# Nanobody substitutions against 7,8-dihydroneopterin aldolase

The target is 7,8-dihydroneopterin aldolase from Pseudomonadota: MSKEPLPSPTSSSDPKPSQDIAHDARRSATPSPQHAKPPRRIFITNLEILASVGVFEIEHRYEQRVIISLELNVDDTYDGKSERLSDVVDYSELARATEAITQSGHFKLIETLAERIAEMGLKDQRIRDIRVRIEKPDIMPRCSSVGIEITRHRI

The starting binder is a 122-residue nanobody: DVQLVESGGGSVQAGGSLRLSCAASGRTDLIYLMAWFRQAPGKEREFVVAIFLKTGYASYADSVKGRFTISVDNAKDTVYLQMNSLKPEDTAVYYCAAIVPDFGGSSEYAYWGLGTQVTVSS

The site on the target spans Leu50, the stretch from Phe56 to Arg65, and a loop from Pro137 to Ser145. Numbering is sequential along each chain and follows no antibody scheme. Every structure and effect reported here is computed, not measured.

## CDR2 and the neighboring loops

The first mutant combines Y57R and S107T. Binder Tyr57, in CDR2, rests against target Leu50 and Arg65, while Ser107, in CDR3, grazes target Phe56. The mutant scores below the starting design. It has no reliable pose, but an arginine beside target Arg65 could suffer charge repulsion.

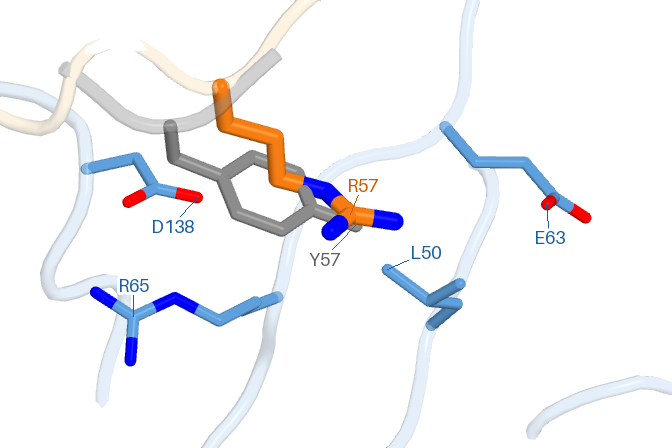
Y57R near target Leu50, Glu63, Arg65 and Asp138, with the old side chain in gray, the new one in orange and target residues in blue. In every panel, a dashed line is a polar contact in that particular model; the text counts only contacts that most of the models share.

F52L and Y57K both alter CDR2, where Phe52 lies among target Tyr62, Gln64, Asp138 and Ile139, and Tyr57 covers target Leu50 and Arg65. The predicted effect is strongly negative. No dependable placement emerges, and losing either aromatic ring could be responsible.

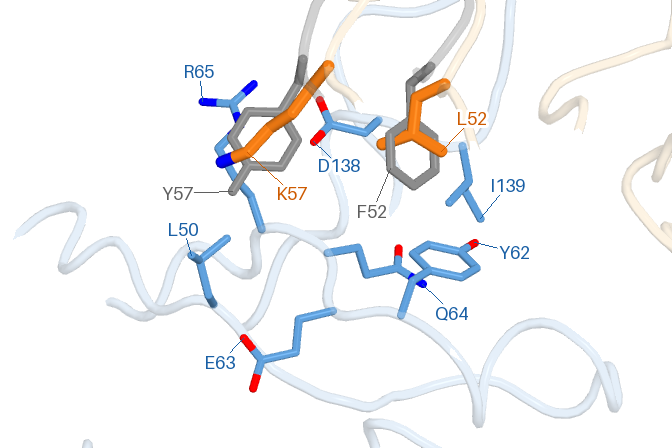
F52L and Y57K near target Leu50, Tyr62, Gln64, Arg65, Asp138 and Ile139.

Y57R returns alongside K54Y. Binder Lys54, also in CDR2, hydrogen-bonds to the backbone of target Pro137, Cys143 and Ser144. The pair is predicted to destabilize the complex severely. The pose is uncertain, though tyrosine seems unlikely to replace a lysine that reaches several backbone groups at once.

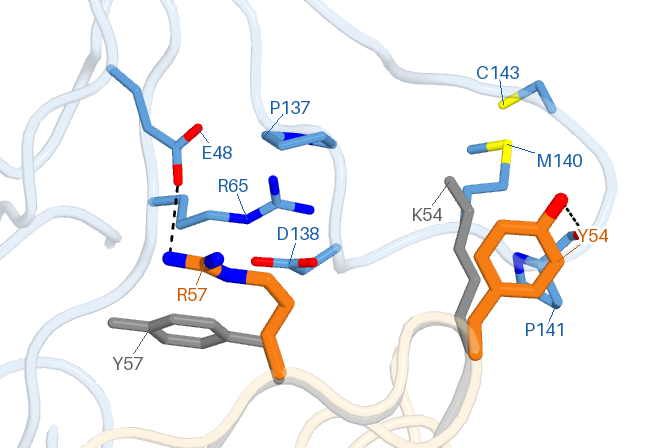
K54Y and Y57R near target Arg65, Pro137, Asp138 and Cys143.

S106A removes a hydroxyl from a CDR3 serine that only brushes target Phe56. The predicted effect is neutral, and the substitution is not kept. Alanine makes the same faint contact, suggesting that the hydroxyl contributes little.

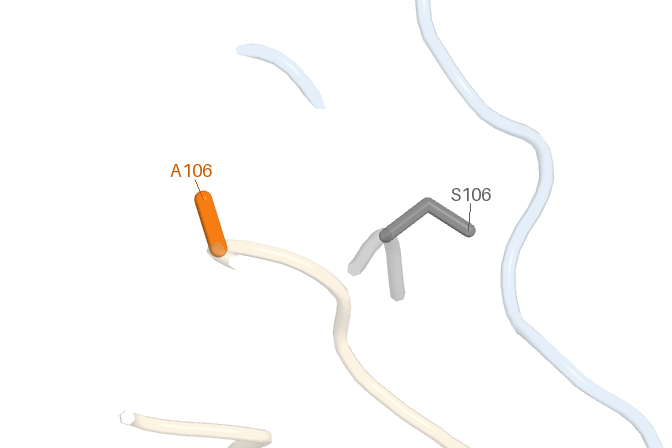
S106A, with the old binder laid onto the new pose and no target residue near enough to draw.

T55I and Y57W change the CDR2 threonine that hydrogen-bonds to target Asp138 and the tyrosine over target Leu50 and Arg65. This mutant scores far below the starting design, with no trustworthy pose. Isoleucine cannot form that side-chain bond, and tryptophan may be too bulky.

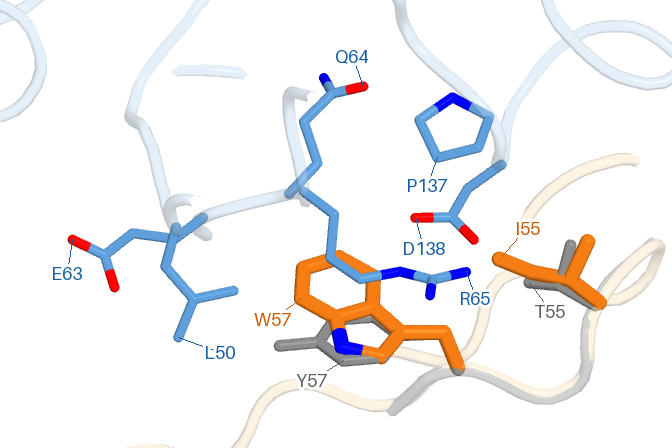
T55I and Y57W laid onto the earlier design's pose, near target Leu50, Arg65, Pro137 and Asp138.

Y57G strips the ring from target Leu50 and Arg65, while S59N replaces a CDR2 serine bonded to the backbone of target Glu63. Together they are predicted to destabilize the complex greatly. The binder's placement is unresolved; glycine would leave a gap, and asparagine may overreach the short hydrogen bond.

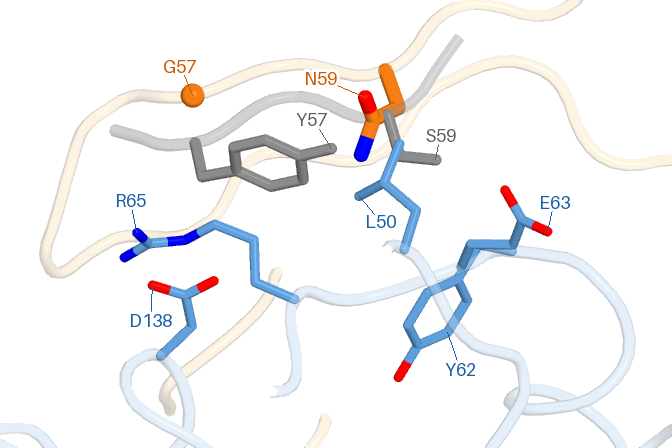
Y57G and S59N near target Leu50, Tyr62, Glu63 and Arg65.

L33I, in CDR1, and F52N alter two binder residues that both lean on target Tyr62. The predicted effect is large and negative. No convincing pose remains, perhaps because a small polar asparagine cannot fill the phenylalanine's space, although the branched isoleucine may also matter.

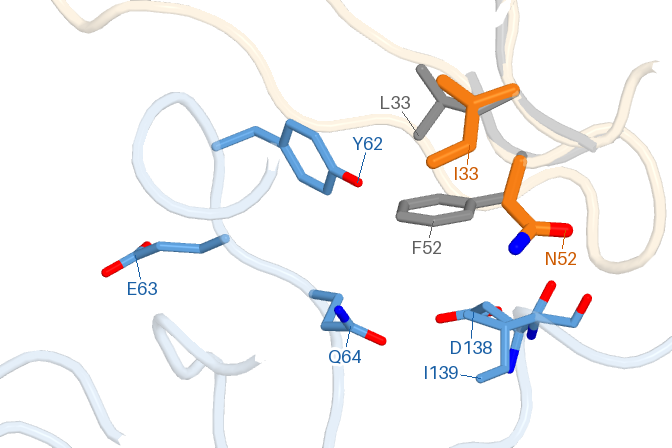
L33I and F52N laid onto the earlier design's pose, near target Tyr62, Gln64, Asp138 and Ile139.

S59R replaces the serine bonded to target Glu63, and D102N changes a CDR3 aspartate with no lasting target contact. The mutant scores far below the starting design and cannot be placed reliably. Arginine may be too long to sit so near the target backbone.

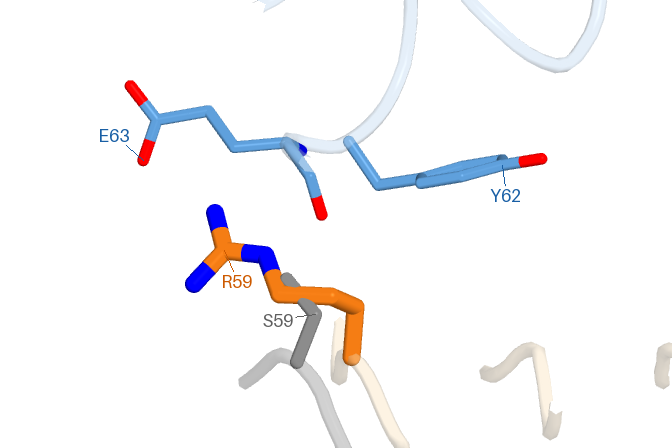
S59R near target Tyr62 and Glu63.

Y57F removes the hydroxyl from the ring over target Leu50 and Arg65, and Y109P replaces a CDR3 tyrosine that has no regular partner. The pair is predicted to stabilize the complex, and this mutant becomes the best design so far. Phe57 keeps both contacts, while Pro109 meets target Phe56 and Ile58. Binder Trp112 also reaches target Ile58, and Lys54 settles against target Asp138. The added nonpolar packing may explain the gain, but the two substitutions cannot be separated.

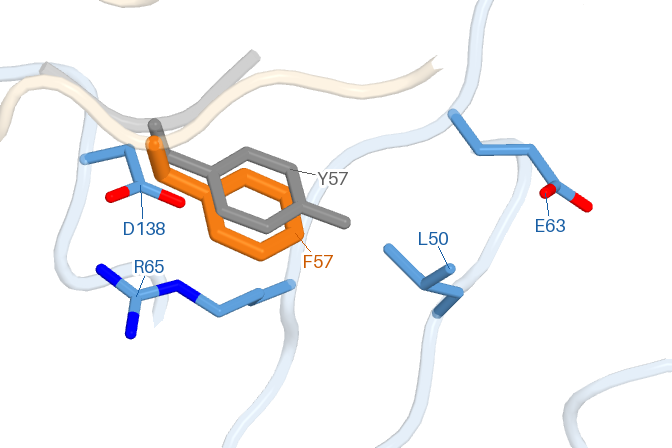
Y57F near target Leu50, Glu63, Arg65 and Asp138.

## CDR1 and the surface around target Tyr62

L33D puts a charge in place of the leucine against target Tyr62, and S106G removes the side chain that skims target Phe56. The mutant scores above the best design so far, and both substitutions carry forward. Asp33 now hydrogen-bonds to target Tyr62, while Gly106 makes no stable contact. Binder Tyr32 gains target Met140 and Pro141, and the backbone of binder Arg45 bonds to target Arg61. A carboxylate suits a tyrosine hydroxyl, though glycine's flexibility could also contribute.

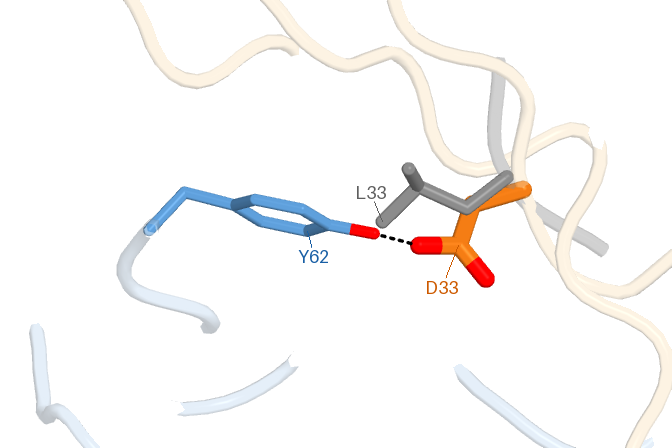
L33D beside target Tyr62.

D33L restores the leucine, and T55W enlarges the threonine; the outgoing residues hydrogen-bond to target Tyr62 and Asp138, respectively. The predicted effect is sharply negative, and the pose becomes unreliable. Leucine was compatible with a pose earlier, so crowding by tryptophan may add to the loss of both bonds.

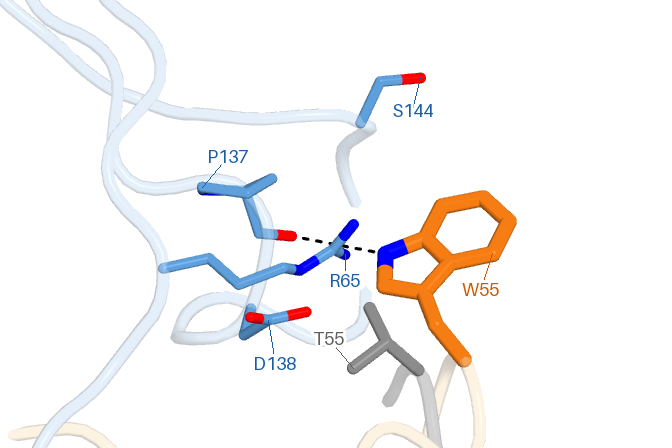
T55W near target Arg65, Pro137, Asp138 and Ser144.

Y32R changes the CDR1 tyrosine lying against target Ile139, Met140 and Pro141. On its own, it is predicted to stabilize the complex, giving a new best design so far. Arg32 still touches target Ile139 and forms a salt bridge with target Glu59. Binder Lys54 gains packing with target Met140 but loses it with Ser144, along with a backbone bond to Ile139. The charge pair probably outweighs the lost ring contacts.

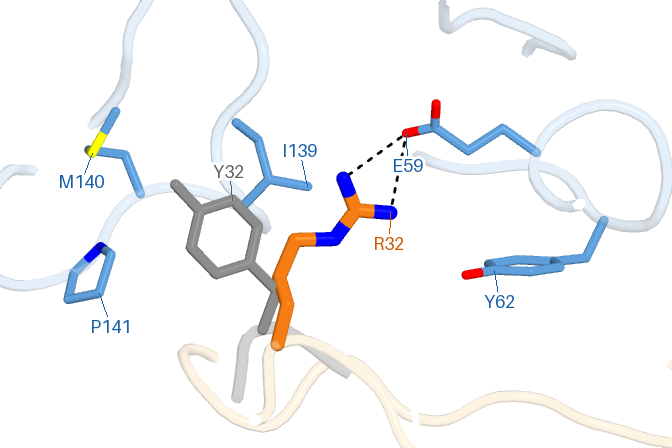
Y32R near target Glu59, Tyr62, Ile139, Met140 and Pro141.

## CDR3 and the patch at target Leu50

P101N and A110Q introduce amides into CDR3, where Pro101 sits against target Phe56 and Ala110 lightly touches target Ile58. The mutant scores below the best design so far. Neither new residue holds a contact, and the binder shifts. Its Phe103 and Glu108 find target Met140 and Phe56, but its Arg32 loses the salt bridge, and framework Phe37 trades target Ile58 and Arg61 for His60. Polar groups may fit this hydrophobic edge poorly.

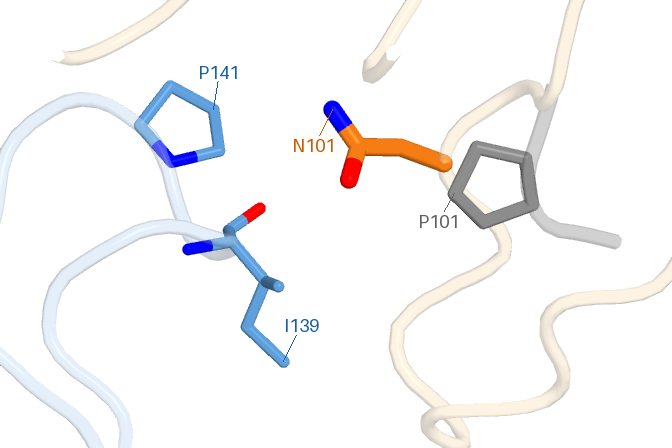
P101N near target Ile139 and Pro141, with the old binder laid onto the new pose.

F57L swaps the ring touching target Leu50, Arg65 and Asp138 for an aliphatic side chain. A large destabilization of the complex is predicted, with no credible pose. Because this substitution stands alone, it suggests that hydrophobicity is insufficient here and that the ring's size and flat face matter.

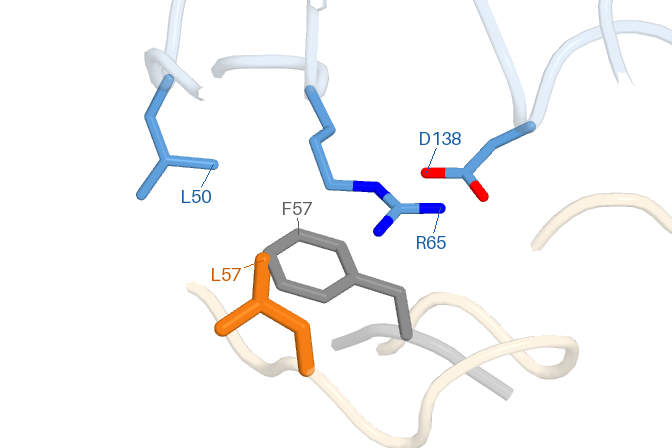
F57L near target Leu50, Arg65 and Asp138.

F57Y returns the hydroxyl to that ring, and I99R replaces a CDR3 isoleucine nestled against target Ile58 and Tyr62. The mutant scores far below the best design so far. Tyr57 retains the ring's contacts, while Arg99 leaves target Ile58, touches Phe56 and bonds to Tyr62. Binder Phe37 moves from target Ile58 to Tyr62, Ser59 loses its backbone bond, and Pro101 leaves target Phe56. Since tyrosine was accommodated at the start, a charge disrupting the hydrophobic cluster is the likelier cause.

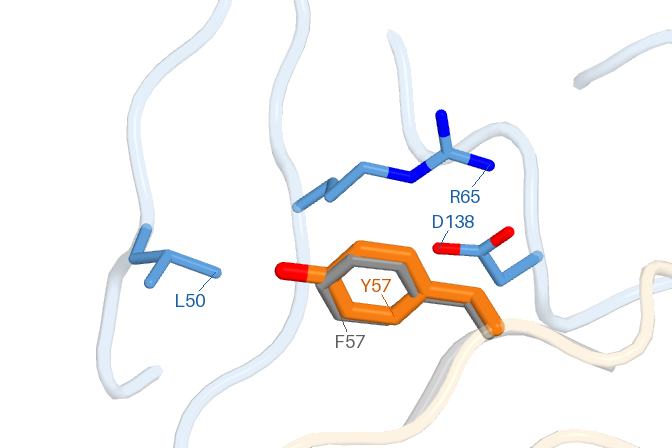
F57Y near target Leu50, Arg65 and Asp138.

## The contacts at target Tyr62 and Arg65

D33I replaces the aspartate bonded to target Tyr62, and F57D replaces the ring over target Leu50, Arg65 and Asp138. The predicted effect is heavily negative, and no pose can be trusted. An aspartate might pair with target Arg65, but it gives up the ring and approaches the like-charged Asp138; isoleucine also forfeits a hydrogen bond.

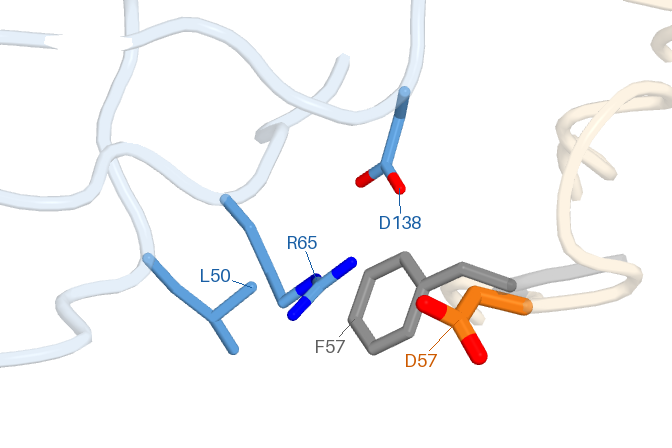
F57D near target Leu50, Arg65 and Asp138.

D33V changes only the aspartate bonded to target Tyr62. It is predicted to destabilize the complex. Valine makes just glancing contact with target Tyr62 and Ile139. Binder Arg32 and Pro101 gain target Pro141 and Ile139, but the salt bridge disappears and binder Phe37 loses target Ile58. The aspartate's bond may therefore help position its neighbors.

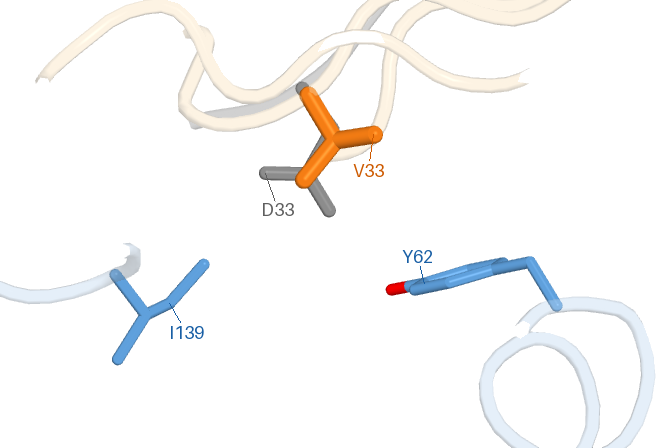
D33V near target Tyr62 and Ile139.

## What the target favors

The best design overall carries Y32R, L33D, Y57F, S106G and Y109P, and scores far above the start with a confidently predicted interface: DVQLVESGGGSVQAGGSLRLSCAASGRTDLIRDMAWFRQAPGKEREFVVAIFLKTGFASYADSVKGRFTISVDNAKDTVYLQMNSLKPEDTAVYYCAAIVPDFGGGSEPAYWGLGTQVTVSS

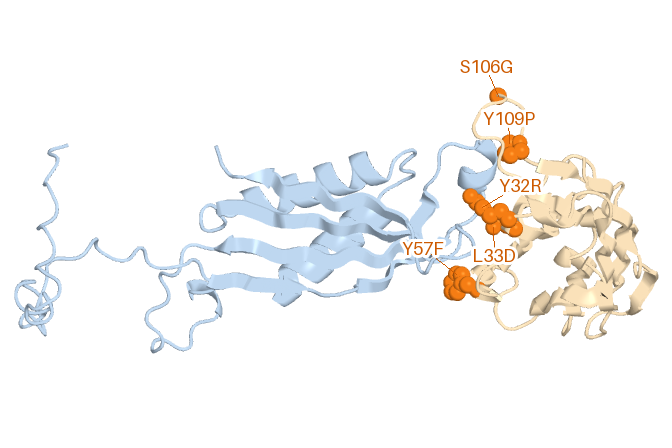
The whole final complex, with the target in pale blue, the binder in pale orange and side chains that differ from the start as orange spheres.

In CDR1, the predictions favor arginine at binder position 32, facing target Glu59, and aspartate at 33, bonding to target Tyr62. In CDR2, they favor a six-membered aromatic ring at 57 over target Leu50 and Arg65. Single substitutions support all three preferences.

The evidence elsewhere comes from combined changes and modelled contacts. It favors keeping binder Phe52 between target Tyr62 and Ile139, Lys54 against the target loop's backbone, and small hydroxyl residues at 55 and 59 for target Asp138 and the Glu63 backbone. Target Phe56 and Ile58 appear to want nonpolar partners, supplied by binder Phe37, Ile99, Pro101, Pro109 and Trp112.

The predictions argue against losing the ring at binder position 57 or replacing Asp33 with a hydrophobic residue. More tentatively, they discourage enlarging positions 55 and 59 or bringing charged and polar side chains into the cluster around target Phe56 and Ile58.